# Antibody Fv mutations against a SnoaL-like domain-containing protein

The target is a SnoaL-like domain-containing protein from Burkholderia pseudomallei.

Target sequence: MSNNMQTVRESYEAFHRRDLPGVLAALAPDVRWTHPDGMSPYGLGGTKHGHDEVIAFIRHVPTHIAEMRLAPDEFIESGERIVVLGTRRVTAVNGRSATLKFVHVWRFENGRAVTFEDHFDTAEMIRLITA

Starting Fv, numbered sequentially along each chain: VH: EVQLVESGGGLIQPGGSLRLSCVVSGFSIEIFLMSWIRQAPGKGLEWVSVINPALITLYADSVKGRFTISRDSSQNTLYLQMNSLRAEDTAVYYCARRNDDDDAWGQGTLVTVSS VL: DIQMTQSPSPLSASVGDRVTITCQASQDIEDALNWYQQKPGKAPKLLIHDADSLQAGVPSRFSGSGSGTDFTFTISSLQPEDIATYYCQQGFGLPSTFGGGTKVEIK

Folding the sequences together gives this model.
Amino acid sequence: MSNNMQTVRESYEAFHRRDLPGVLAALAPDVRWTHPDGMSPYGLGGTKHGHDEVIAFIRHVPTHIAEMRLAPDEFIESGERIVVLGTRRVTAVNGRSATLKFVHVWRFENGRAVTFEDHFDTAEMIRLITA
Amino acid sequence: EVQLVESGGGLIQPGGSLRLSCVVSGFSIEIFLMSWIRQAPGKGLEWVSVINPALITLYADSVKGRFTISRDSSQNTLYLQMNSLRAEDTAVYYCARRNDDDDAWGQGTLVTVSS
Amino acid sequence: DIQMTQSPSPLSASVGDRVTITCQASQDIEDALNWYQQKPGKAPKLLIHDADSLQAGVPSRFSGSGSGTDFTFTISSLQPEDIATYYCQQGFGLPSTFGGGTKVEIK
């Protein structure tokens, strides 16, 4: 297992534990952290720059999503990129839940992620969080 | 080490009020779903209320409008304000942290609502 | 709310018997089902999470299975210390509702 792959796997374990410092440890100080623009009306889209903006994004998530459990399934490494395919159980603040697919794309420089992208079906997510 | 300690239970007359506290150590309550769950004597477990990190709350229909869940992050303490108490609210009240595969409950505090 | 129907309600068995408790959800909850043990005067103790995953320190005679709407909890060989009430709980949605409980007694 490469050092970058170990870092990615440790980041998901930190997320599971609700360990925010552990999640940030995978990210370069100048990381670009991106979610689909379709989520921007809910404060959950666009590109965040650096750890402070990532923290603000993560702290905003609970205003729409009461709980999220990630289940990464497949890890594909190619050069400086790691692509993670999986599902997540998303519980909206109204108590309704669904399991939705995700793709995370990590790109590394010097042992830390300089970009992170979350790709998913925004129509499904918006339907869940606005019902 | 994770610990949750409930207090504030006791004997109260119908229509009265009590505030339960749950002091937490070993984790920060503001980052988890925190719940109150109750159990009437000889009966099963009943979910009462939950609060999430953004202070969004949900209540069981049986307590909605009478009970209020809240927290004080600086004291790492969860609260349940119980107003207009009824005999059917008699139960042991547990506070609990919800996490996927790591569950933590307090030992409970007894509330008895009786004339 | 997701309703959880648990059976049997009470159960009597002999030491060494295989004990089976079932839990049915009113909708598909995937594998988001937990099993708790509660002894008199004590808080519930989580034994199994995600339908079939044993908590650390839980004896291997306890097991769980199922997905979707139908779930089973099994004690392969009942021991005297297993006298307790057992509850299922769904962790799929909010509120995280419980089954009605199964009191297990030694006959």

All structures and outcomes here are predicted, and none rests on a binding measurement.

## Step 1: heavy A54G, heavy R98S, light D31G

By the model's reckoning, the variant with heavy A54G, heavy R98S and light D31G is a weaker binder than the starting design, which remains the reference.

Heavy A54 in CDR-H2 rests against target P62 and T63, which glycine only grazes. Heavy R98 in CDR-H3 loses its salt bridge to target E67, and light D31 in CDR-L1 loses its bridge to target R89. Any of these losses could contribute.

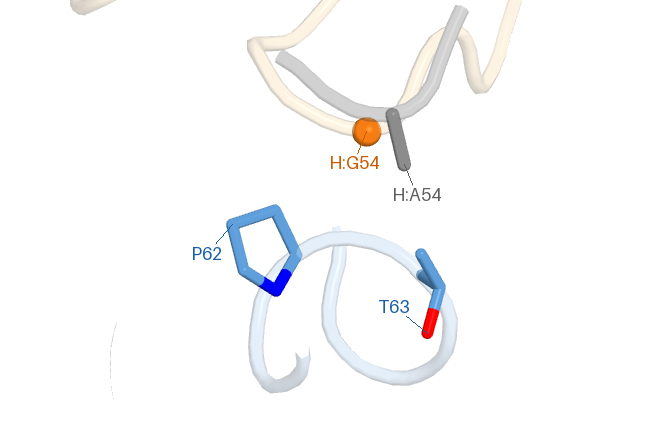
Heavy A54G beside target P62 and T63, with the old side chain gray, the new one orange and target residues blue. Here and below, any dashes link polar atoms that lie close in one sampled model; the description keeps to bonds found in a majority of the models.

## Step 2: heavy D100W, light F92E, light L94T

In terms of predicted binding, combining heavy D100W, light F92E and light L94T is a large step backward from the reference.

The variant has no reliable docked arrangement, so only the old contacts can be read. Heavy D100 pairs with target R69 and hydrogen-bonds to H16, while light F92 and L94 in CDR-L3 cover the target strands at R89, T91 and S97. Removing a charge partner and making the covering residues polar may both hurt.

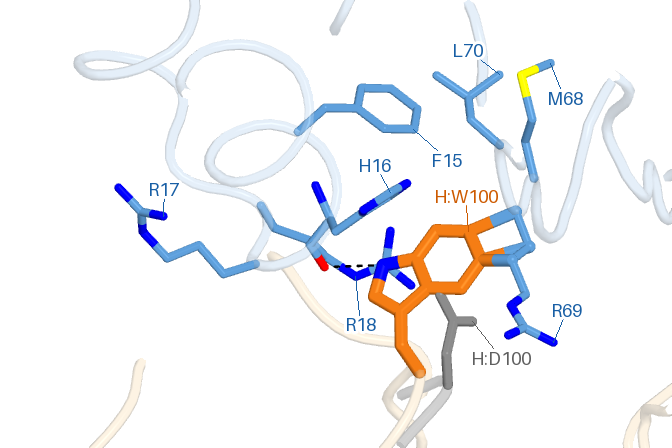
Heavy D100W with nearby target residues, including H16, R18 and R69.

## Step 3: heavy I31L, heavy D101Y

With heavy I31L and D101Y in place, predicted binding rises, and this variant becomes the reference.

Both positions actually lose contact. Heavy L31 in CDR-H1 only brushes target R18, and heavy Y101 in CDR-H3 gives up the aspartate's hydrogen bond to target H16. Heavy D100 also leaves H16, but its backbone now bonds to target E67, and heavy N99 bonds to target R18. The contacts do not clearly explain the gain.

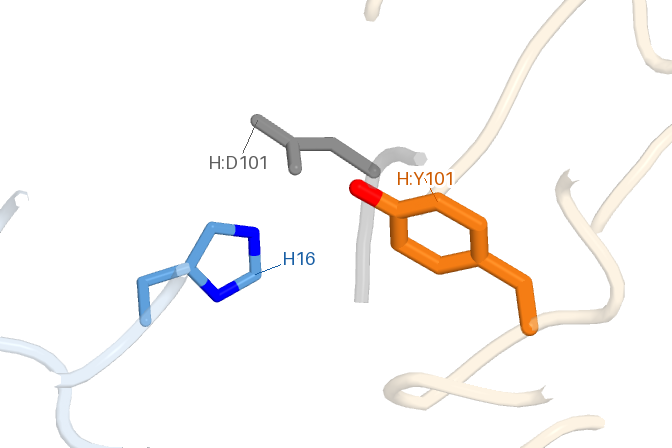
Heavy D101Y near target H16, with the old binder overlaid on the new pose.

## Step 4: heavy N99Y, light G93D, light L94F

For heavy N99Y, light G93D and light L94F together, the computed call is better. All three carry forward into the new reference.

Heavy Y99 keeps the bond to the target H16 backbone, adds one to its side chain, and lies against H16 and R18, replacing the asparagine's hydrogen bond to R18. Where glycine offered little, light D93 forms a salt bridge with target R96 and bonds to the S97 backbone. Light F94 extends its packing from target T91 to G95 and adds a backbone hydrogen bond to R96. Charge pairing and broader aromatic surfaces plausibly help, though the credit cannot be divided.

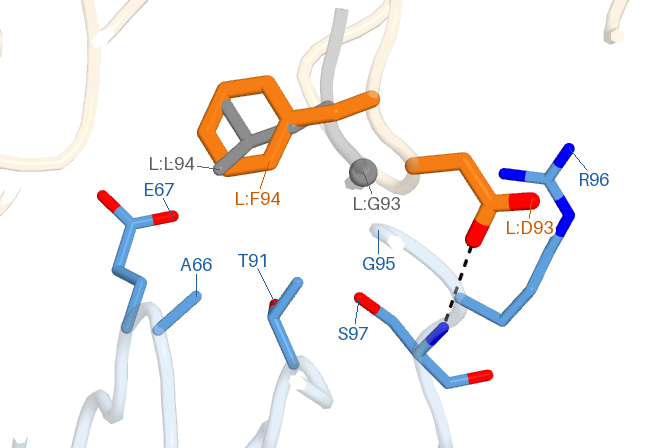
Light L94F and G93D beside target T91, G95, R96 and S97.

## Step 5: heavy R98K, light A32W

For the binder carrying heavy R98K and light A32W, association is predicted to be strongly disfavored relative to the reference.

Heavy K98 fails to keep the arginine's salt bridge and packing with target E67. Light W32 in CDR-L1 reaches target R89 and S97, much more than alanine does, yet hydrogen bonds from heavy N52 to the target A66 backbone and from heavy D100 to H16 disappear. The shorter lysine, the bulky tryptophan or both may unsettle the fit.

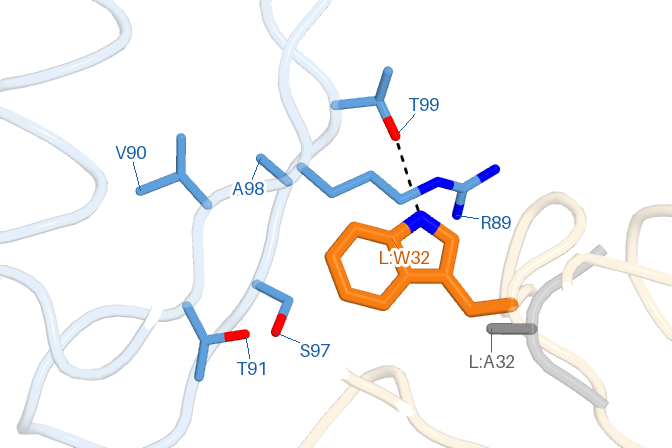
Light A32W beside target R89, T91 and S97.

## Step 6: heavy L31I, light D31K, light F94L

The modeled complex suggests that heavy L31I, light D31K and light F94L together loosen binding relative to the reference.

Light K31 puts a positive charge where aspartate pairs with target R89, and finds no lasting partner. Heavy I31 still touches target R18 and light L94 still covers T91 and G95, but their backbone hydrogen bonds, to R18 and R96 respectively, are gone. The charge reversal is a plausible but unisolated cause.

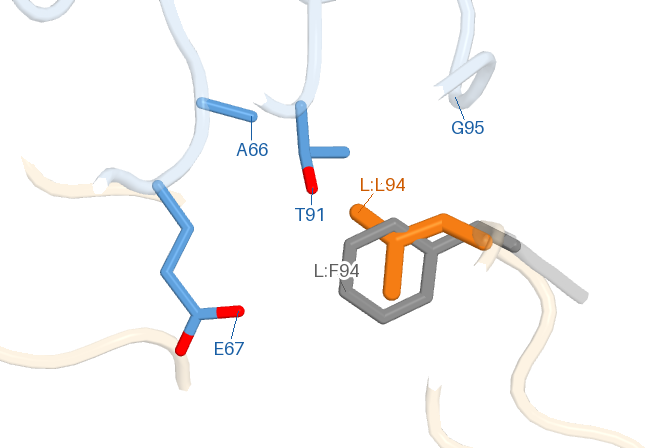
Light F94L beside target T91 and G95.

## Step 7: heavy Y101D, light D93T

By the model's reckoning, the variant with heavy Y101D and light D93T is a much weaker binder than the reference.

Heavy D101 regains its hydrogen bond to target H16, which does not compensate. Neutral light T93 cannot form the salt bridge to target R96, and it loses the bond to the S97 backbone. That suggests a role for the acid, although the reversion at heavy 101 may also cost something.

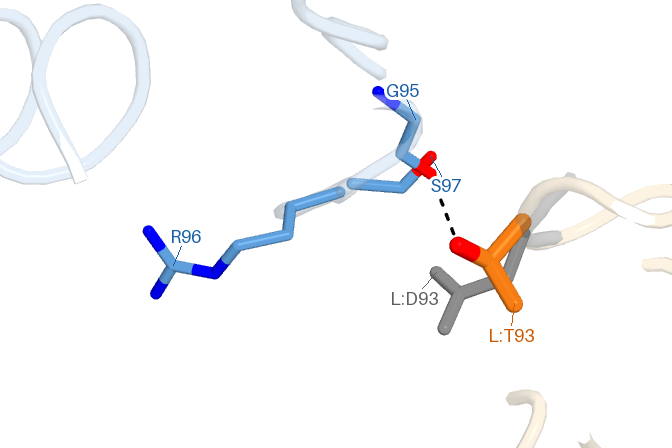
Light D93T beside target G95, R96 and S97.

## Step 8: heavy L31V, light F94V

In terms of predicted binding, heavy L31V with light F94V is a major setback from the reference.

Heavy V31 only skims target R18. Light V94 loses the packing on target T91 and G95 and the backbone bond to G95, which even leucine keeps. The Fv shifts, and heavy R98 no longer lies against target E67. Valine may be too short to seat one or both loops.

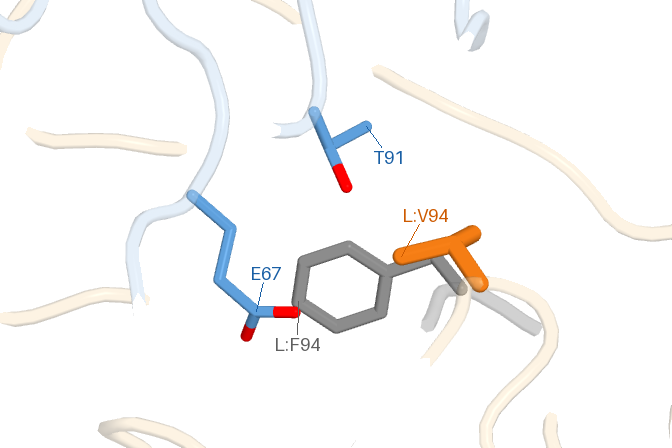
Light F94V near target E67 and T91, with the old binder overlaid on the new pose.

## Step 9: heavy Y99N, light D93S, light F94L

With heavy Y99N, light D93S and light F94L in place, predicted binding falls below the reference.

Heavy N99 still contacts target R18 and the H16 backbone but no longer lies against H16. Light S93, like threonine, engages neither target R96 nor the S97 backbone firmly, and light L94 loses the packing on G95. Much of the contact gained in step 4 is undone.

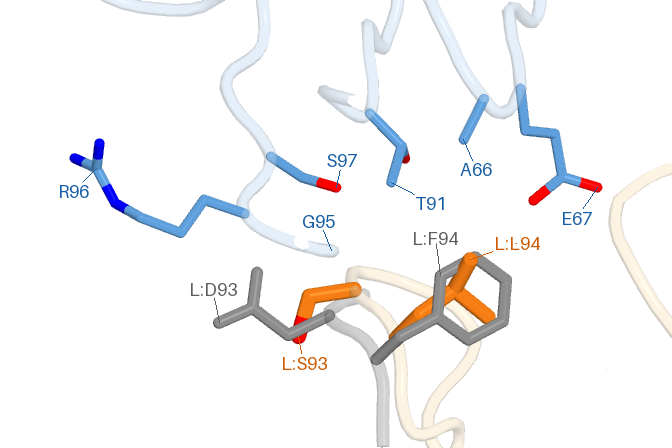
Light F94L and D93S beside target T91, G95, R96 and S97.

## Step 10: heavy N52A, heavy Y101F

For heavy N52A with Y101F, the computed call is far worse than the reference.

The amide of heavy N52 in CDR-H2 hydrogen-bonds to the backbone of target P62 and A66, which alanine cannot do. Neighboring heavy P53 loses its packing on P62, and heavy A54 and I56 lose theirs on T63. Heavy 101 is marginal to the interface with either ring, so the lost amide is the likelier cause.

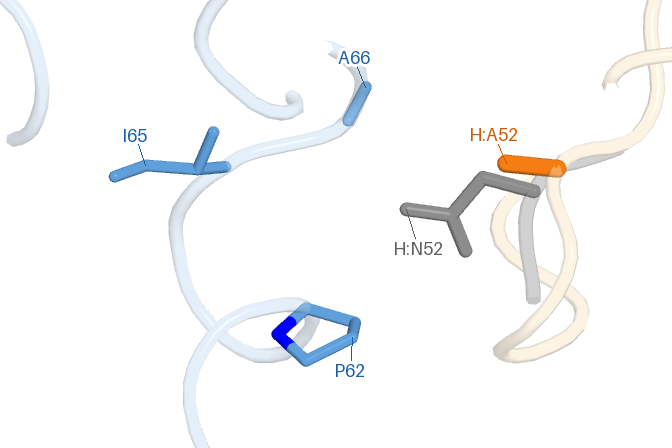
Heavy N52A beside target P62, I65 and A66.

## Step 11: heavy L58Y, light A32D, light D93Y

For the binder carrying heavy L58Y, light A32D and light D93Y, predicted association is heavily disfavored relative to the reference.

The model cannot place this variant with confidence. In the reference, heavy L58 in CDR-H2 sits against target N94, light A32 is close to R89, and light D93 pairs with R96. The tyrosines may crowd the target loop, and the R96 partner is removed, but the cause stays unresolved.

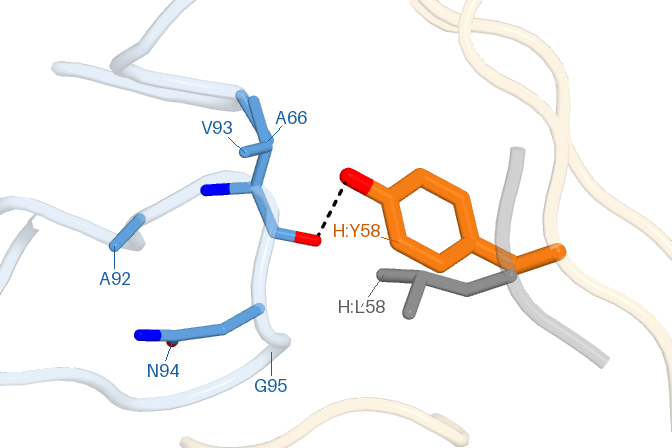
Heavy L58Y beside target V93, N94 and G95.

## Step 12: light D93S, light F94L

The modeled complex suggests that light D93S with F94L greatly loosens binding relative to the reference.

Light S93 loses the salt bridge to target R96 and the bond to the S97 backbone. Light L94 keeps its packing but loses the backbone bond to R96. Changing this CDR-L3 pair alone is therefore enough to hurt. Step 9 also includes heavy Y99N yet loses less, so the value of heavy Y99 itself is uncertain.

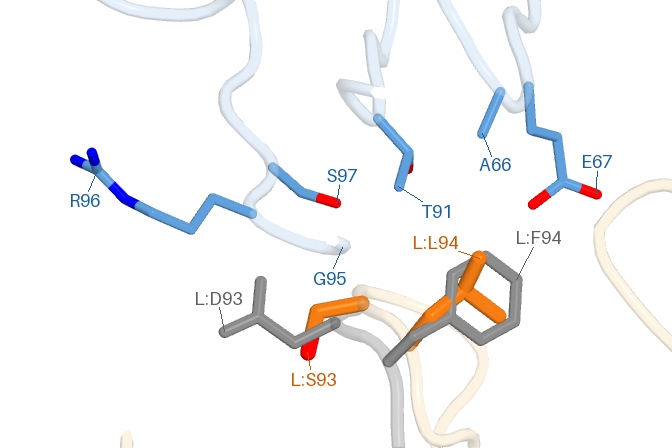
Light F94L and D93S near target T91 and the G95 to S97 segment.

## Step 13: heavy L33F, heavy I56V

By the model's reckoning, the heavy L33F and I56V variant binds far more weakly than the reference.

No dependable pose emerges. Heavy L33 in CDR-H1 lies against target E67, and heavy I56 in CDR-H2 spans target T63 and V93. Phenylalanine may overfill the first site, or valine underfill the second.

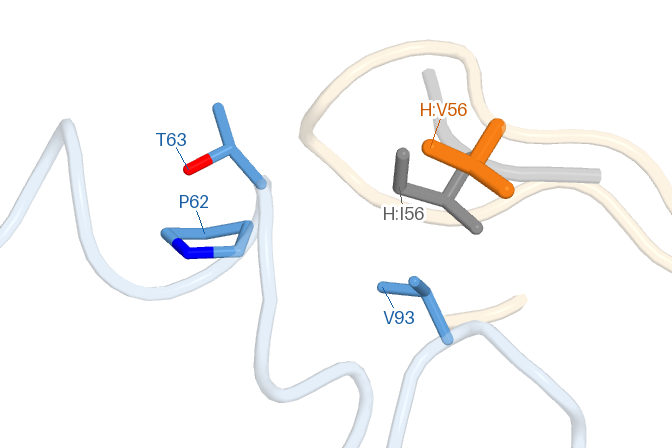
Heavy I56V beside target P62, T63 and V93.

## Step 14: heavy P53Q, light D93S, light F94L

In terms of predicted binding, combining heavy P53Q, light D93S and light F94L is a step backward from the reference.

Heavy Q53 rests on target P62 as proline does, while the light mutations again give up the bonds to target R96 and S97. The loss is smaller than with that pair alone, so glutamine appears tolerated here, though the contacts show no reason for a benefit.

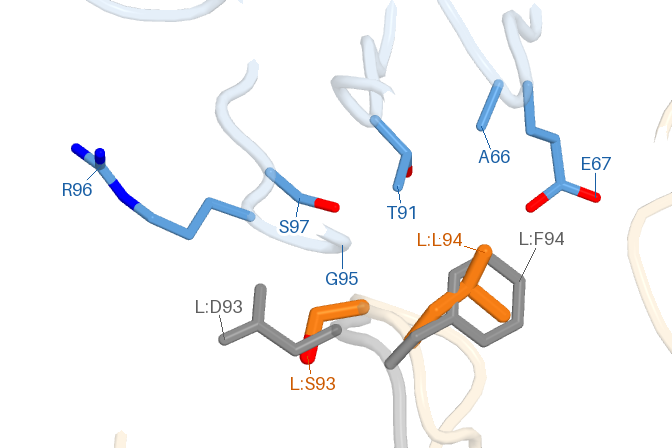
Light F94L and D93S with target residues including G95, R96 and S97.

## Step 15: heavy P53L, heavy R98K, heavy D100T

With heavy P53L, R98K and D100T in place, predicted binding falls sharply from the reference.

Heavy L53 still touches target P62. This time heavy K98 keeps the salt bridge to target E67, but again lacks the arginine's packing. Heavy T100 removes a negative charge near E67 at the price of the R69 salt bridge and the H16 hydrogen bond. Heavy L31 and F32 also come off target R18, so the damage may be spread across several loops.

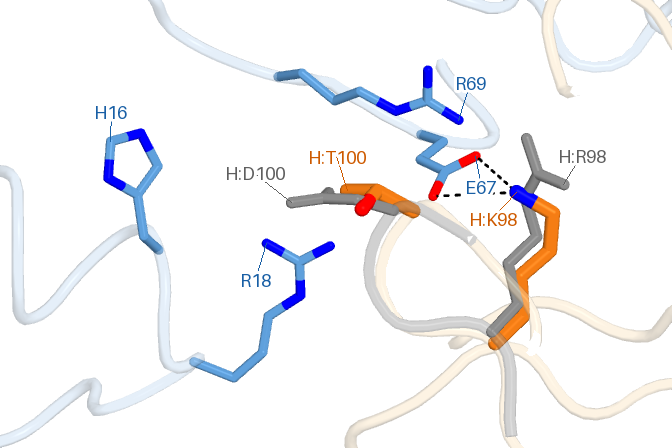
Heavy D100T and R98K beside target H16, R18, E67 and R69.

## Step 16: heavy Y101V, light F92L, light D93E

For heavy Y101V, light F92L and light D93E together, the computed call is worse than the reference.

Light E93 preserves the aspartate's contacts with target R96 and S97. Light L92 still covers target R89 but no longer S97. Heavy V101 makes no consistent contact, and heavy D100 switches its salt bridge from target R69 to R18. Keeping an acid at light 93 is not sufficient to offset these changes.

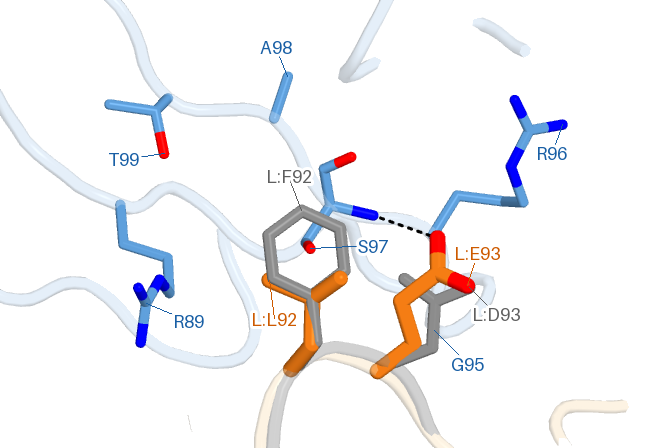
Light F92L and D93E beside target R89, R96 and S97.

## The final design and what the target wants

The best design is the step 4 variant, carrying heavy I31L, N99Y and D101Y and light G93D and L94F. It is predicted to bind far better than the start, with a confidently modeled interface.

Final sequence: VH: EVQLVESGGGLIQPGGSLRLSCVVSGFSIELFLMSWIRQAPGKGLEWVSVINPALITLYADSVKGRFTISRDSSQNTLYLQMNSLRAEDTAVYYCARRYDYDDAWGQGTLVTVSS VL: DIQMTQSPSPLSASVGDRVTITCQASQDIEDALNWYQQKPGKAPKLLIHDADSLQAGVPSRFSGSGSGTDFTFTISSLQPEDIATYYCQQGFDFPSTFGGGTKVEIK

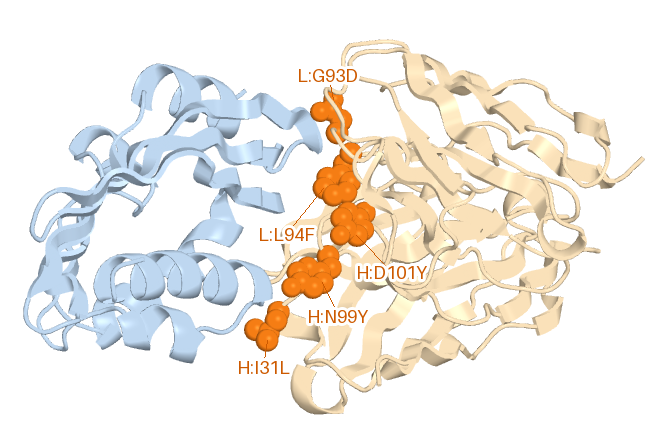
The whole final complex, with the target pale blue, the binder pale orange and side chains that differ from the start as orange spheres.

The predictions favor acids facing the target's arginines: light E30 and D31 at R89, light D93 and framework D1 at R96, and heavy D100 and light D50 at R69. Target E67 is best met by heavy R98, which both pairs with it and lies against it.

They also favor broad side chains over the target strands, with light F92 on R89 and S97 and light F94 on T91 and G95. Heavy L31, F32 and Y99 cover the target's H16 and R18 patch. In CDR-H2, the favored arrangement has the heavy N52 amide bonding to the target backbone at P62 and A66, with nonpolar heavy A54, I56 and L58 against P62, T63, V93 and N94.

The predictions disfavor removing or reversing the paired charges, shrinking the packing residues and losing the heavy N52 amide. Variants with new rings at heavy 33, 58 or 100, or at light 32 or 93, also fare badly. Because every step combines mutations, these preferences for single positions remain inferences.